Designing a minibinder against an SCP domain-containing protein from Glomerellales

The target was an SCP domain-containing protein from the fungal order Glomerellales, and the sequence used may represent just one domain of it.

Target sequence: MQSAALEAHNIHRLNNSAPALEWGSDYAGYALQTAQTCVFEHDLTPGGGGYGQNLAMWGATDGDSLGAAKAVSQATTNMWYNGELNLYSPNFYGGEPDMSNFMQWGHYTQVVWVDTTTLGCAVHFCEKGTMDPNMGVWYTVCNYFPAGNMQGAFAKNVLPPGNAPTVTA

The site consisted mostly of loops. One ran from V39 through a glycine-rich stretch at G47 to G50 and into a strand at G52 to N54, and another ran from A147 to Q151. Helices nearby contributed F102 and Q110.

The binder was an 85-residue minibinder that faced this site with its first strand, its first helix and the loop between them.

Starting binder: MKRKVKFKDQGKVSITQVLSALALIKRVARDELPEEKRERVFANLPELIEKLSKTSTNREAFEAINSFAKEFGVDLEFELVEVEQ

All structures and binding outcomes described here came from computer models, and none was measured. In each trial, a script changed the parent sequence, meaning the best design up to that point, and the result was compared with that parent.

Trial 1. The change was Q to E at position 17, in the binder's first helix, where the glutamine lay against target L44. It was expected to help greatly, and E17 entered the parent sequence. The glutamate kept the L44 contact and added a hydrogen bond to the backbone of target G50. Glycine-rich loops leave their backbone accessible, and a carboxylate is a strong acceptor for backbone NH groups, which probably explains the gain.

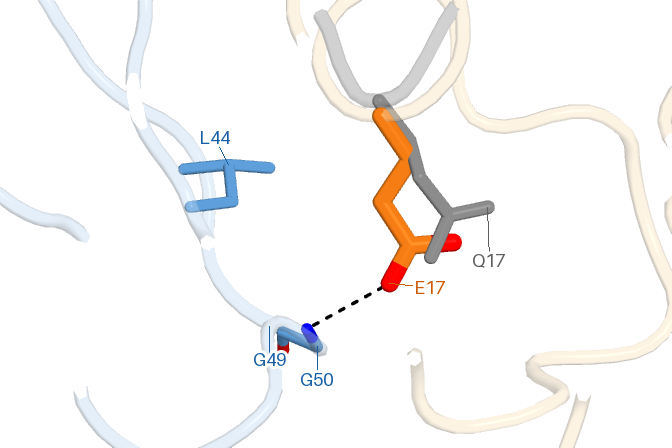
Q to E at binder position 17 near target L44, G49 and G50, with the old side chain in gray, the new one in orange and target residues in blue. The close-ups each come from a single predicted structure, whose polar contacts are dashed; the discussion ignores those that don't recur across predictions.

Trial 2. This trial combined F to V at position 7 with R to S at position 30. In the first strand, F7 rested on target L44 and T45, while R30, in the first helix, formed a salt bridge with target E41. The design ranked lower and was dropped. Neither smaller residue held a contact. Binder L19 gained one with target F102, but binder K8 and S20 lost hydrogen bonds to the backbone of target G48 and L44, respectively. Either shortened side chain could have been responsible.

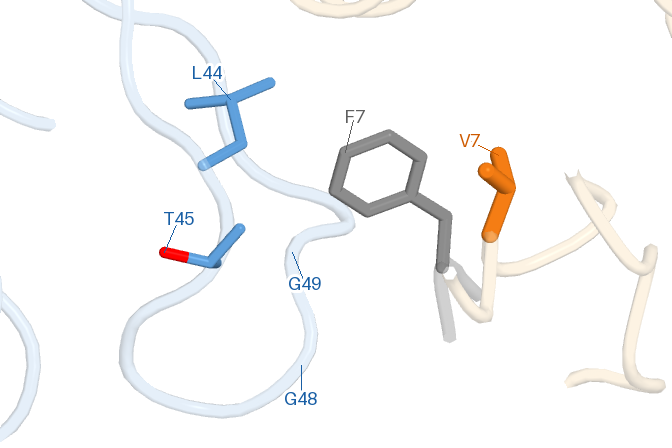
F to V at binder position 7, shown with target L44, T45, G48 and G49.

Trial 3. The changes were V to L at position 5, a strand residue that grazed target T45, and A to H at position 23, a helix residue that sat against target E41. Together they were expected to hurt badly, so the parent sequence stayed. L5 still only grazed T45, while H23 touched both E41 and H42. An imidazole ring may have crowded a space suited to a methyl group, although the leucine could not be cleared of blame.

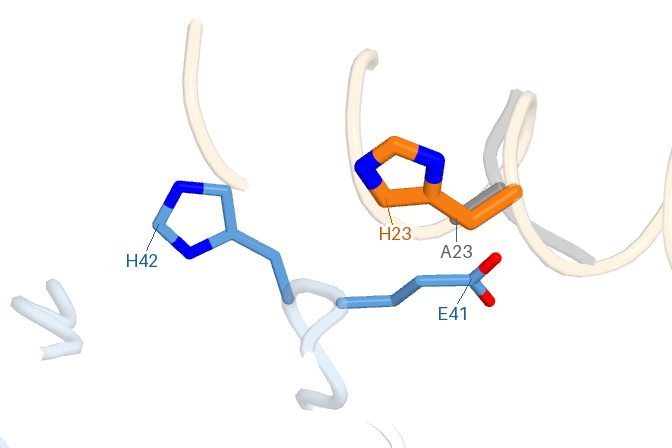
A to H at binder position 23, shown with target E41 and H42.

Trial 4. Q to V at position 10 came with E to D at position 63. Q10, in the binder's loop, touched target G50 and M150, and E63, in the third helix, had no lasting contact with the target. The pair ranked higher, and both changes were carried forward. V10 touched the same residues, and D63 remained off the interface. A nonpolar valine might suit the methionine better, but the contacts did not explain the gain or show which change produced it.

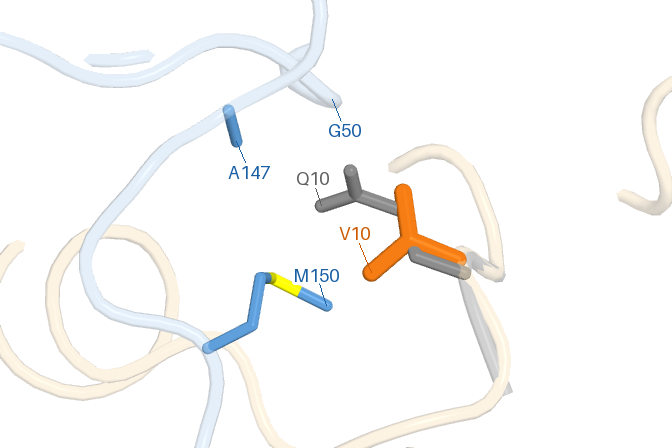
Q to V at binder position 10, shown with target G50, A147 and M150.

Trial 5. Next came F to H at position 7 and V to L at position 13. F7 covered target L44 and T45, and V13, in the loop, lay against target Q151 and shared a backbone hydrogen bond with it. The result ranked far lower and was discarded. H7 touched G49 instead, L13 merely brushed M150, and binder K8 came away from target G49 and G50. The more polar histidine was plausibly a poor partner for leucine, though the lost Q151 bond may also have mattered.

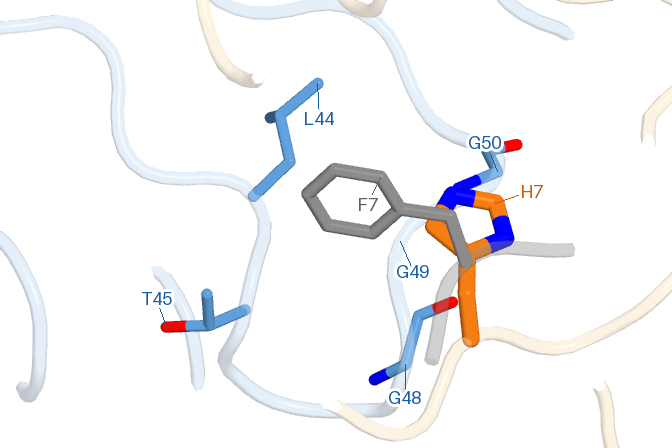
F to H at binder position 7, shown with target L44, T45 and G48 to G50.

Trial 6. This trial paired T to Y at position 16 with A to V at position 64. T16, in the first helix, sat among target H42, L44, G52 and Q53, while A64, in the third helix, was off the interface. These changes were expected to help, and both joined the parent sequence. Y16 kept the threonine's neighbors, reached A147 and hydrogen bonded to Q110 and N149. V64 made no steady contact, and binder V10 and V13 lost their hold on target M150 and Q151. A ring that filled space and carried a hydroxyl to more distant polar partners was the likelier source of the gain, but it was not tested alone.

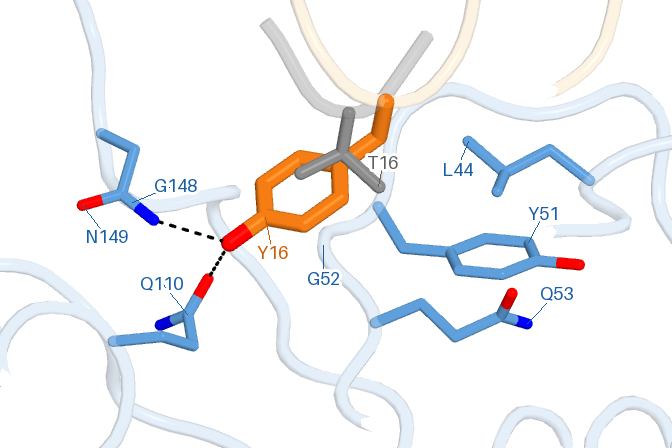
T to Y at binder position 16, shown with target residues including L44, G52, Q53, Q110 and N149.

Trial 7. The changes were V to A at position 10, by now only lightly touching target G50 and M150, and R to M at position 27, where the helix arginine formed a salt bridge with target E41. The design fell far lower in rank and was not kept. A10 lost contact, M27 just brushed V39, and binder K8 left target G50. Meanwhile, binder K26 took over the bridge to E41, and binder E17 settled against target L44. With the charge pairing replaced, the smaller loop residue may have contributed to the drop, but the cause remained uncertain.

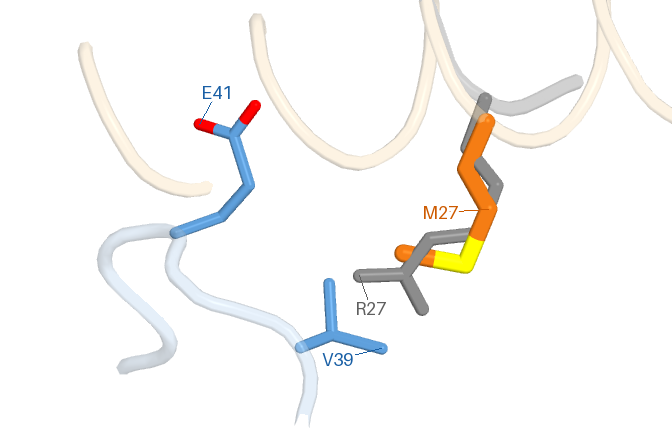
R to M at binder position 27, shown with target V39 and E41.

Trial 8. K to A at position 6 was combined with E to D at position 17. K6, in the strand, skimmed target G48, and E17 hydrogen bonded to the backbone of target G50. The combination was expected to hurt considerably and was rejected. A6 and D17 kept those same contacts, but binder K8 no longer lay against G50. The shorter aspartate may have shifted the binder in order to reach its partner, though the contacts offered little explanation for so large a drop.

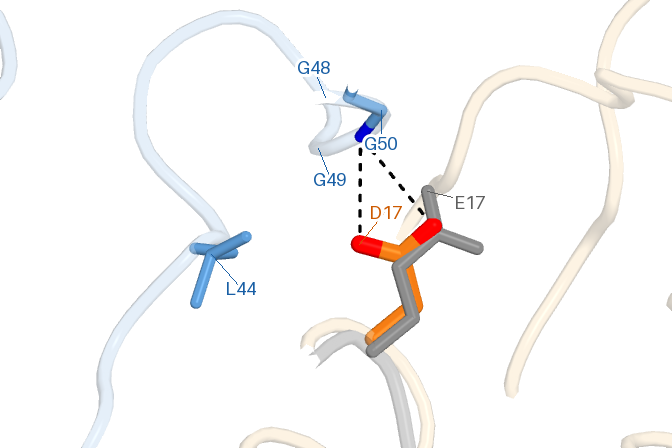
E to D at binder position 17, shown with target L44 and G48 to G50.

Trial 9. The changes were K to E at position 12, a loop residue in faint contact with target M150 and Q151, and V to I at position 18, a helix residue off the interface. The parent sequence stayed, because this design ranked lower. E12 brushed only M150, and I18 remained out of contact. Binder E17 gained target L44, while binder K8 lost target G50. These modest shifts gave no clear reason for the result.

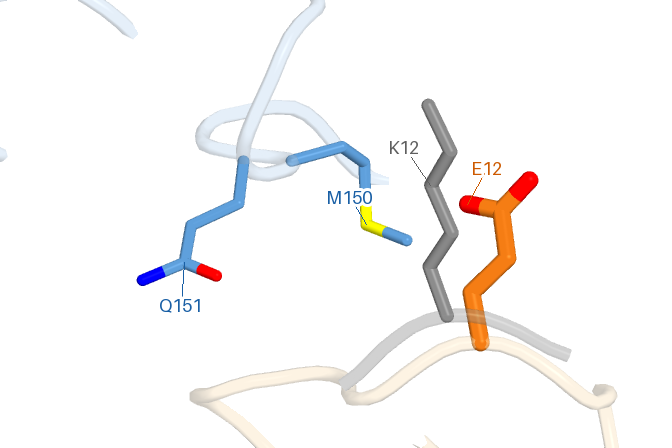
K to E at binder position 12, shown with target M150 and Q151.

Trial 10. The only change was S to N at position 20. This helix serine nestled against target D43 and L44 and hydrogen bonded to the L44 backbone. Asparagine was expected to hurt severely, and serine was retained. N20 bonded to the backbone of both H42 and L44 and lay against H42 and D43. The added hydrogen bond was no guarantee of a better design, probably because the larger amide fitted poorly where the helix ran close to the target loop.

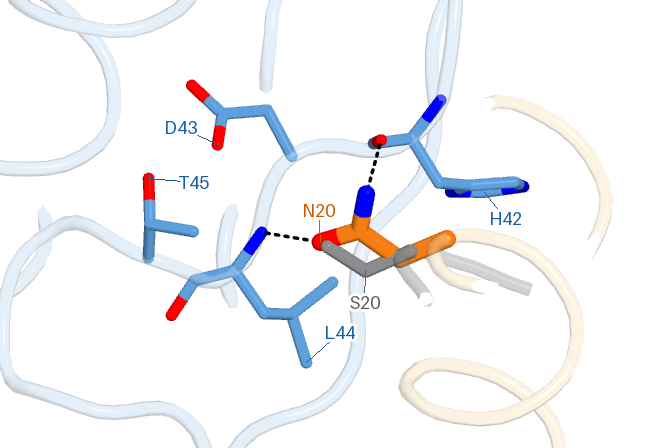
S to N at binder position 20, shown with target H42, D43, L44 and T45.

Trial 11. This trial made one change, I to N at position 15, near the start of the first helix, where isoleucine leaned on target F102. It ranked far lower and was set aside. N15 gave up F102 and hydrogen bonded to the backbone of N149. A polar group must shed water to form such a bond, so it likely could not repay the loss of a hydrophobic contact with the aromatic ring.

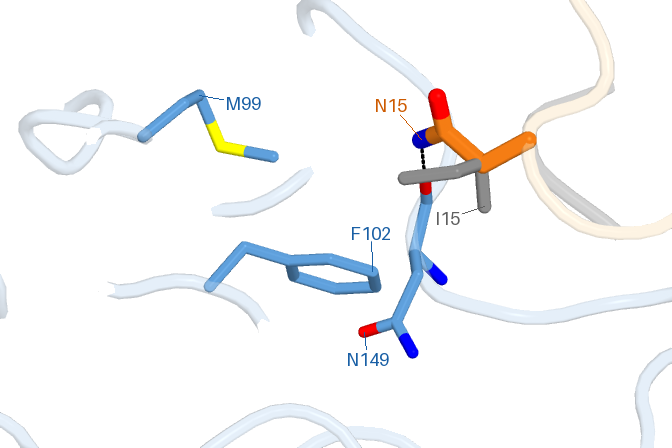
I to N at binder position 15, shown with target M99, F102 and N149.

Trial 12. I to Q at position 15 came with L to I at position 19. The old residues touched target F102 and H42, respectively, from neighboring turns of the helix. The pair was expected to hurt a great deal, and neither change was kept. I19 still met H42, but Q15 lost F102 and only grazed N149. This agreed with a need for a nonpolar residue at position 15, although the altered branching at 19 might have added to the cost.

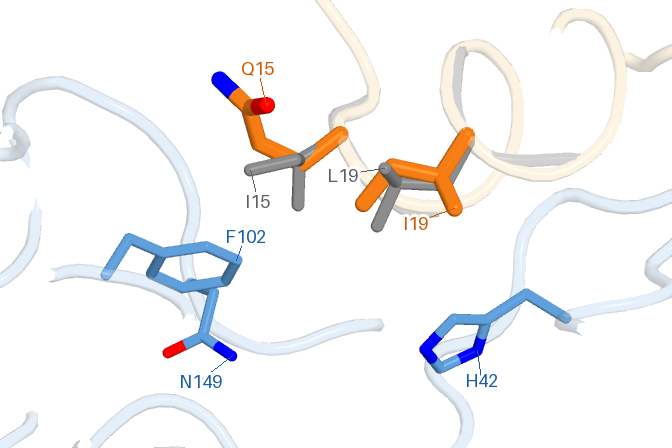
I to Q at binder position 15 and L to I at position 19, shown with target H42, F102 and N149.

Trial 13. The changes were K to Y at position 8 and Y to M at position 16. K8, in the strand, lay against target G50 and shared a backbone hydrogen bond with G48. Y16 touched target H42, L44, G52, Q53 and A147 and bonded to Q110 and N149. The design ranked much lower and was dropped. Y8 preserved the lysine's contacts, whereas M16 kept only H42, G52 and Q53. Binder F7, V10 and V13 gained contacts with target G49, M150 and Q151, respectively, but these apparently could not offset the missing ring and hydroxyl at position 16.

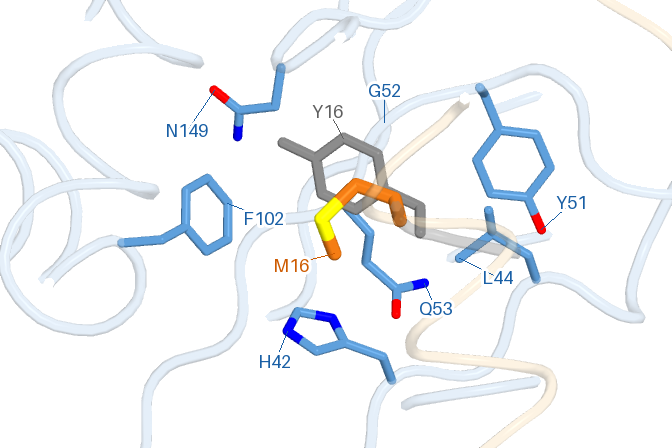
Y to M at binder position 16, shown with target residues including H42, G52, Q53 and N149.

Trial 14. The single change was R to Y at position 27, the arginine paired with target E41. The design ranked about the same, so the parent sequence was left alone. Y27 made no lasting contact, and binder K26 again bridged to E41. The arginine therefore seemed replaceable, perhaps because its neighbor supplied the charge. This also suggested that losing its salt bridge was not enough to explain trial 7.

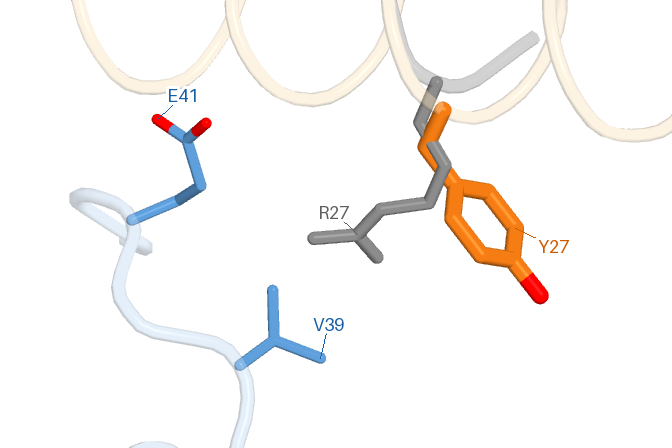
R to Y at binder position 27, shown with target V39 and E41.

Trial 15. Y to L at position 16 was paired with A to G at position 23. Y16 spanned the site from target H42 and L44 to Q110 and N149, and A23 sat against target E41. The changes were expected to hurt substantially and were discarded. L16 kept H42, L44, G52 and Q53 but lost A147 and the hydrogen bonds, and G23 scarcely reached E41. Binder K26 bridged to E41, while binder S20 no longer nestled against target L44. Leucine lacks tyrosine's reach and hydroxyl, and glycine tends to destabilize helices, so both may have contributed.

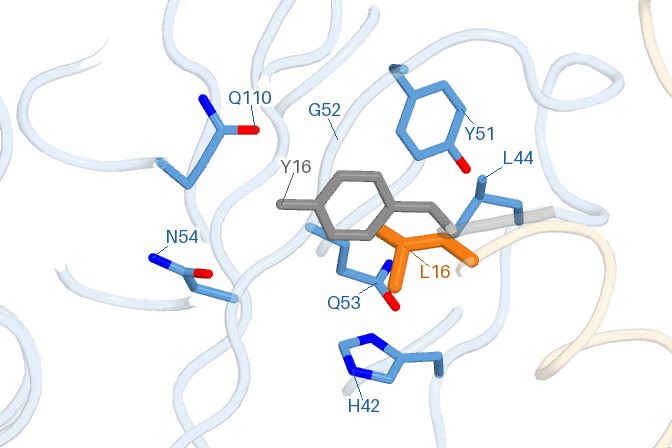
Y to L at binder position 16, shown with target residues including H42, L44, Q53 and Q110.

Trial 16. Here the sole change was F to S at position 7, the ring lying on target L44 and T45. Serine ranked far lower, and phenylalanine stayed. S7 held no contact, and neighboring K8 lost both its backbone bond to target G48 and its contact with G50, although binder K26 bridged to target E41. Taken with the valine and histidine trials, this suggested that the large hydrophobic ring also held the strand against the glycine-rich loop.

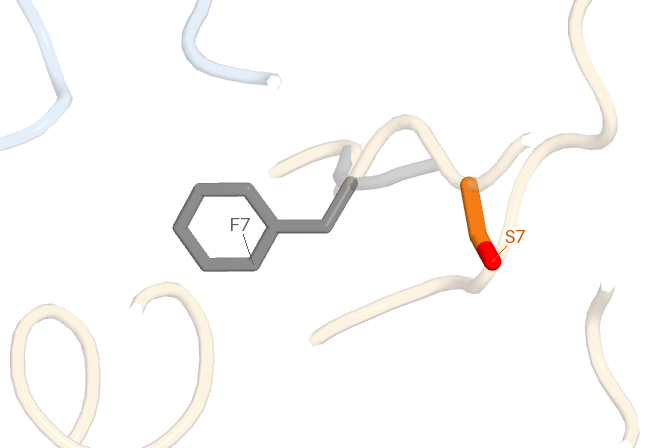
F to S at binder position 7, with the old binder overlaid on the new pose and no target residue near enough to draw.

Trial 17. The changes were K to N at position 8, which met target G48 and G50, and A to Y at position 23, which met target E41. They were expected to hurt heavily and were not adopted. N8 lost contact with the target, Y23 pressed against E41 and D43, and binder E17 gained target L44. As with histidine, bulk at position 23 may have disturbed the fit, but the loss at position 8 could equally have been the cause.

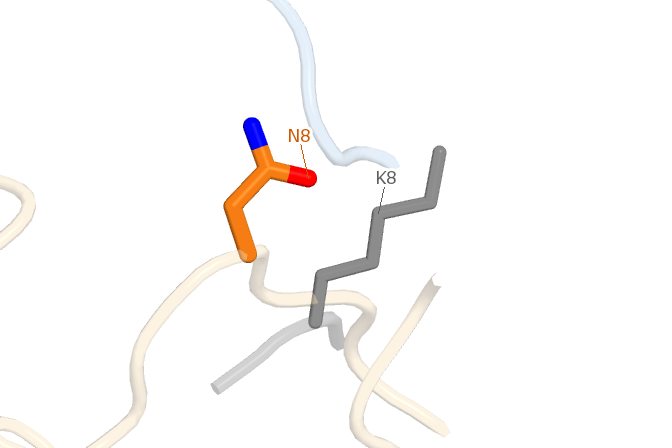
K to N at binder position 8, with the old binder overlaid on the new pose and no target residue near enough to draw.

Trial 18. K to R at position 8 was combined with Y to N at position 16. K8 met target G48 and G50, and Y16 lay among target H42, L44, G52, Q53 and A147 while bonding to Q110 and N149. This design ranked far lower and was rejected. R8 lay along G48 to G50 and bonded to the backbone of G47 in place of G48, and binder E17 gained target L44. N16 touched L44, G52 and Q53 and bonded to H42 and the Q53 backbone. It was too short to reach Q110 and N149, the likeliest reason for the drop, though position 8 had changed too.

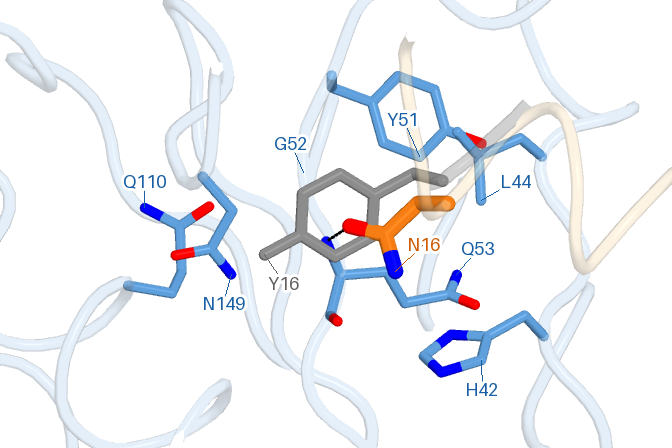
Y to N at binder position 16, shown with target residues including H42, Q53, Q110 and N149.

The best design overall came from trial 6. It carried Q to V at position 10, T to Y at 16, Q to E at 17, E to D at 63 and A to V at 64. It ranked far higher than the starting binder, and its interface was predicted with confidence.

Final binder: MKRKVKFKDVGKVSIYEVLSALALIKRVARDELPEEKRERVFANLPELIEKLSKTSTNREAFDVINSFAKEFGVDLEFELVEVEQ

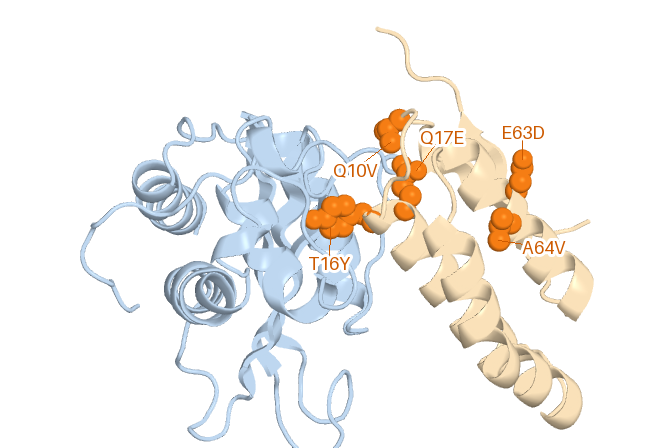
The final complex, with the target in pale blue, the binder in pale orange and the side chains that differ from the start as orange spheres.

The predictions favored an interface carried by the binder's first helix and supported by its first strand. The clearest preferences, each backed by a single change, were a large hydrophobic ring at position 7 for target L44 and T45, a nonpolar side chain at 15 for target F102, glutamate at 17 for the target G50 backbone, and a small serine at 20 for the target L44 backbone. Tyrosine was favored at 16, where it filled the space beside target H42, L44 and Q53 and reached Q110 and N149, although every test there included another change.

More tentatively, the predictions favored keeping binder K8 against target G48 and G50, L19 against target H42, and alanine at 23 beside target E41. The modelled salt bridge to E41 could come from either binder R27 or K26. The changes to avoid were smaller or polar residues at 7, polar residues at 15, extra bulk at 20 and probably 23, and shorter replacements at 16 and possibly 17. At this site, a new hydrogen bond was not expected to help when it came at the cost of a close fit or a hydrophobic contact.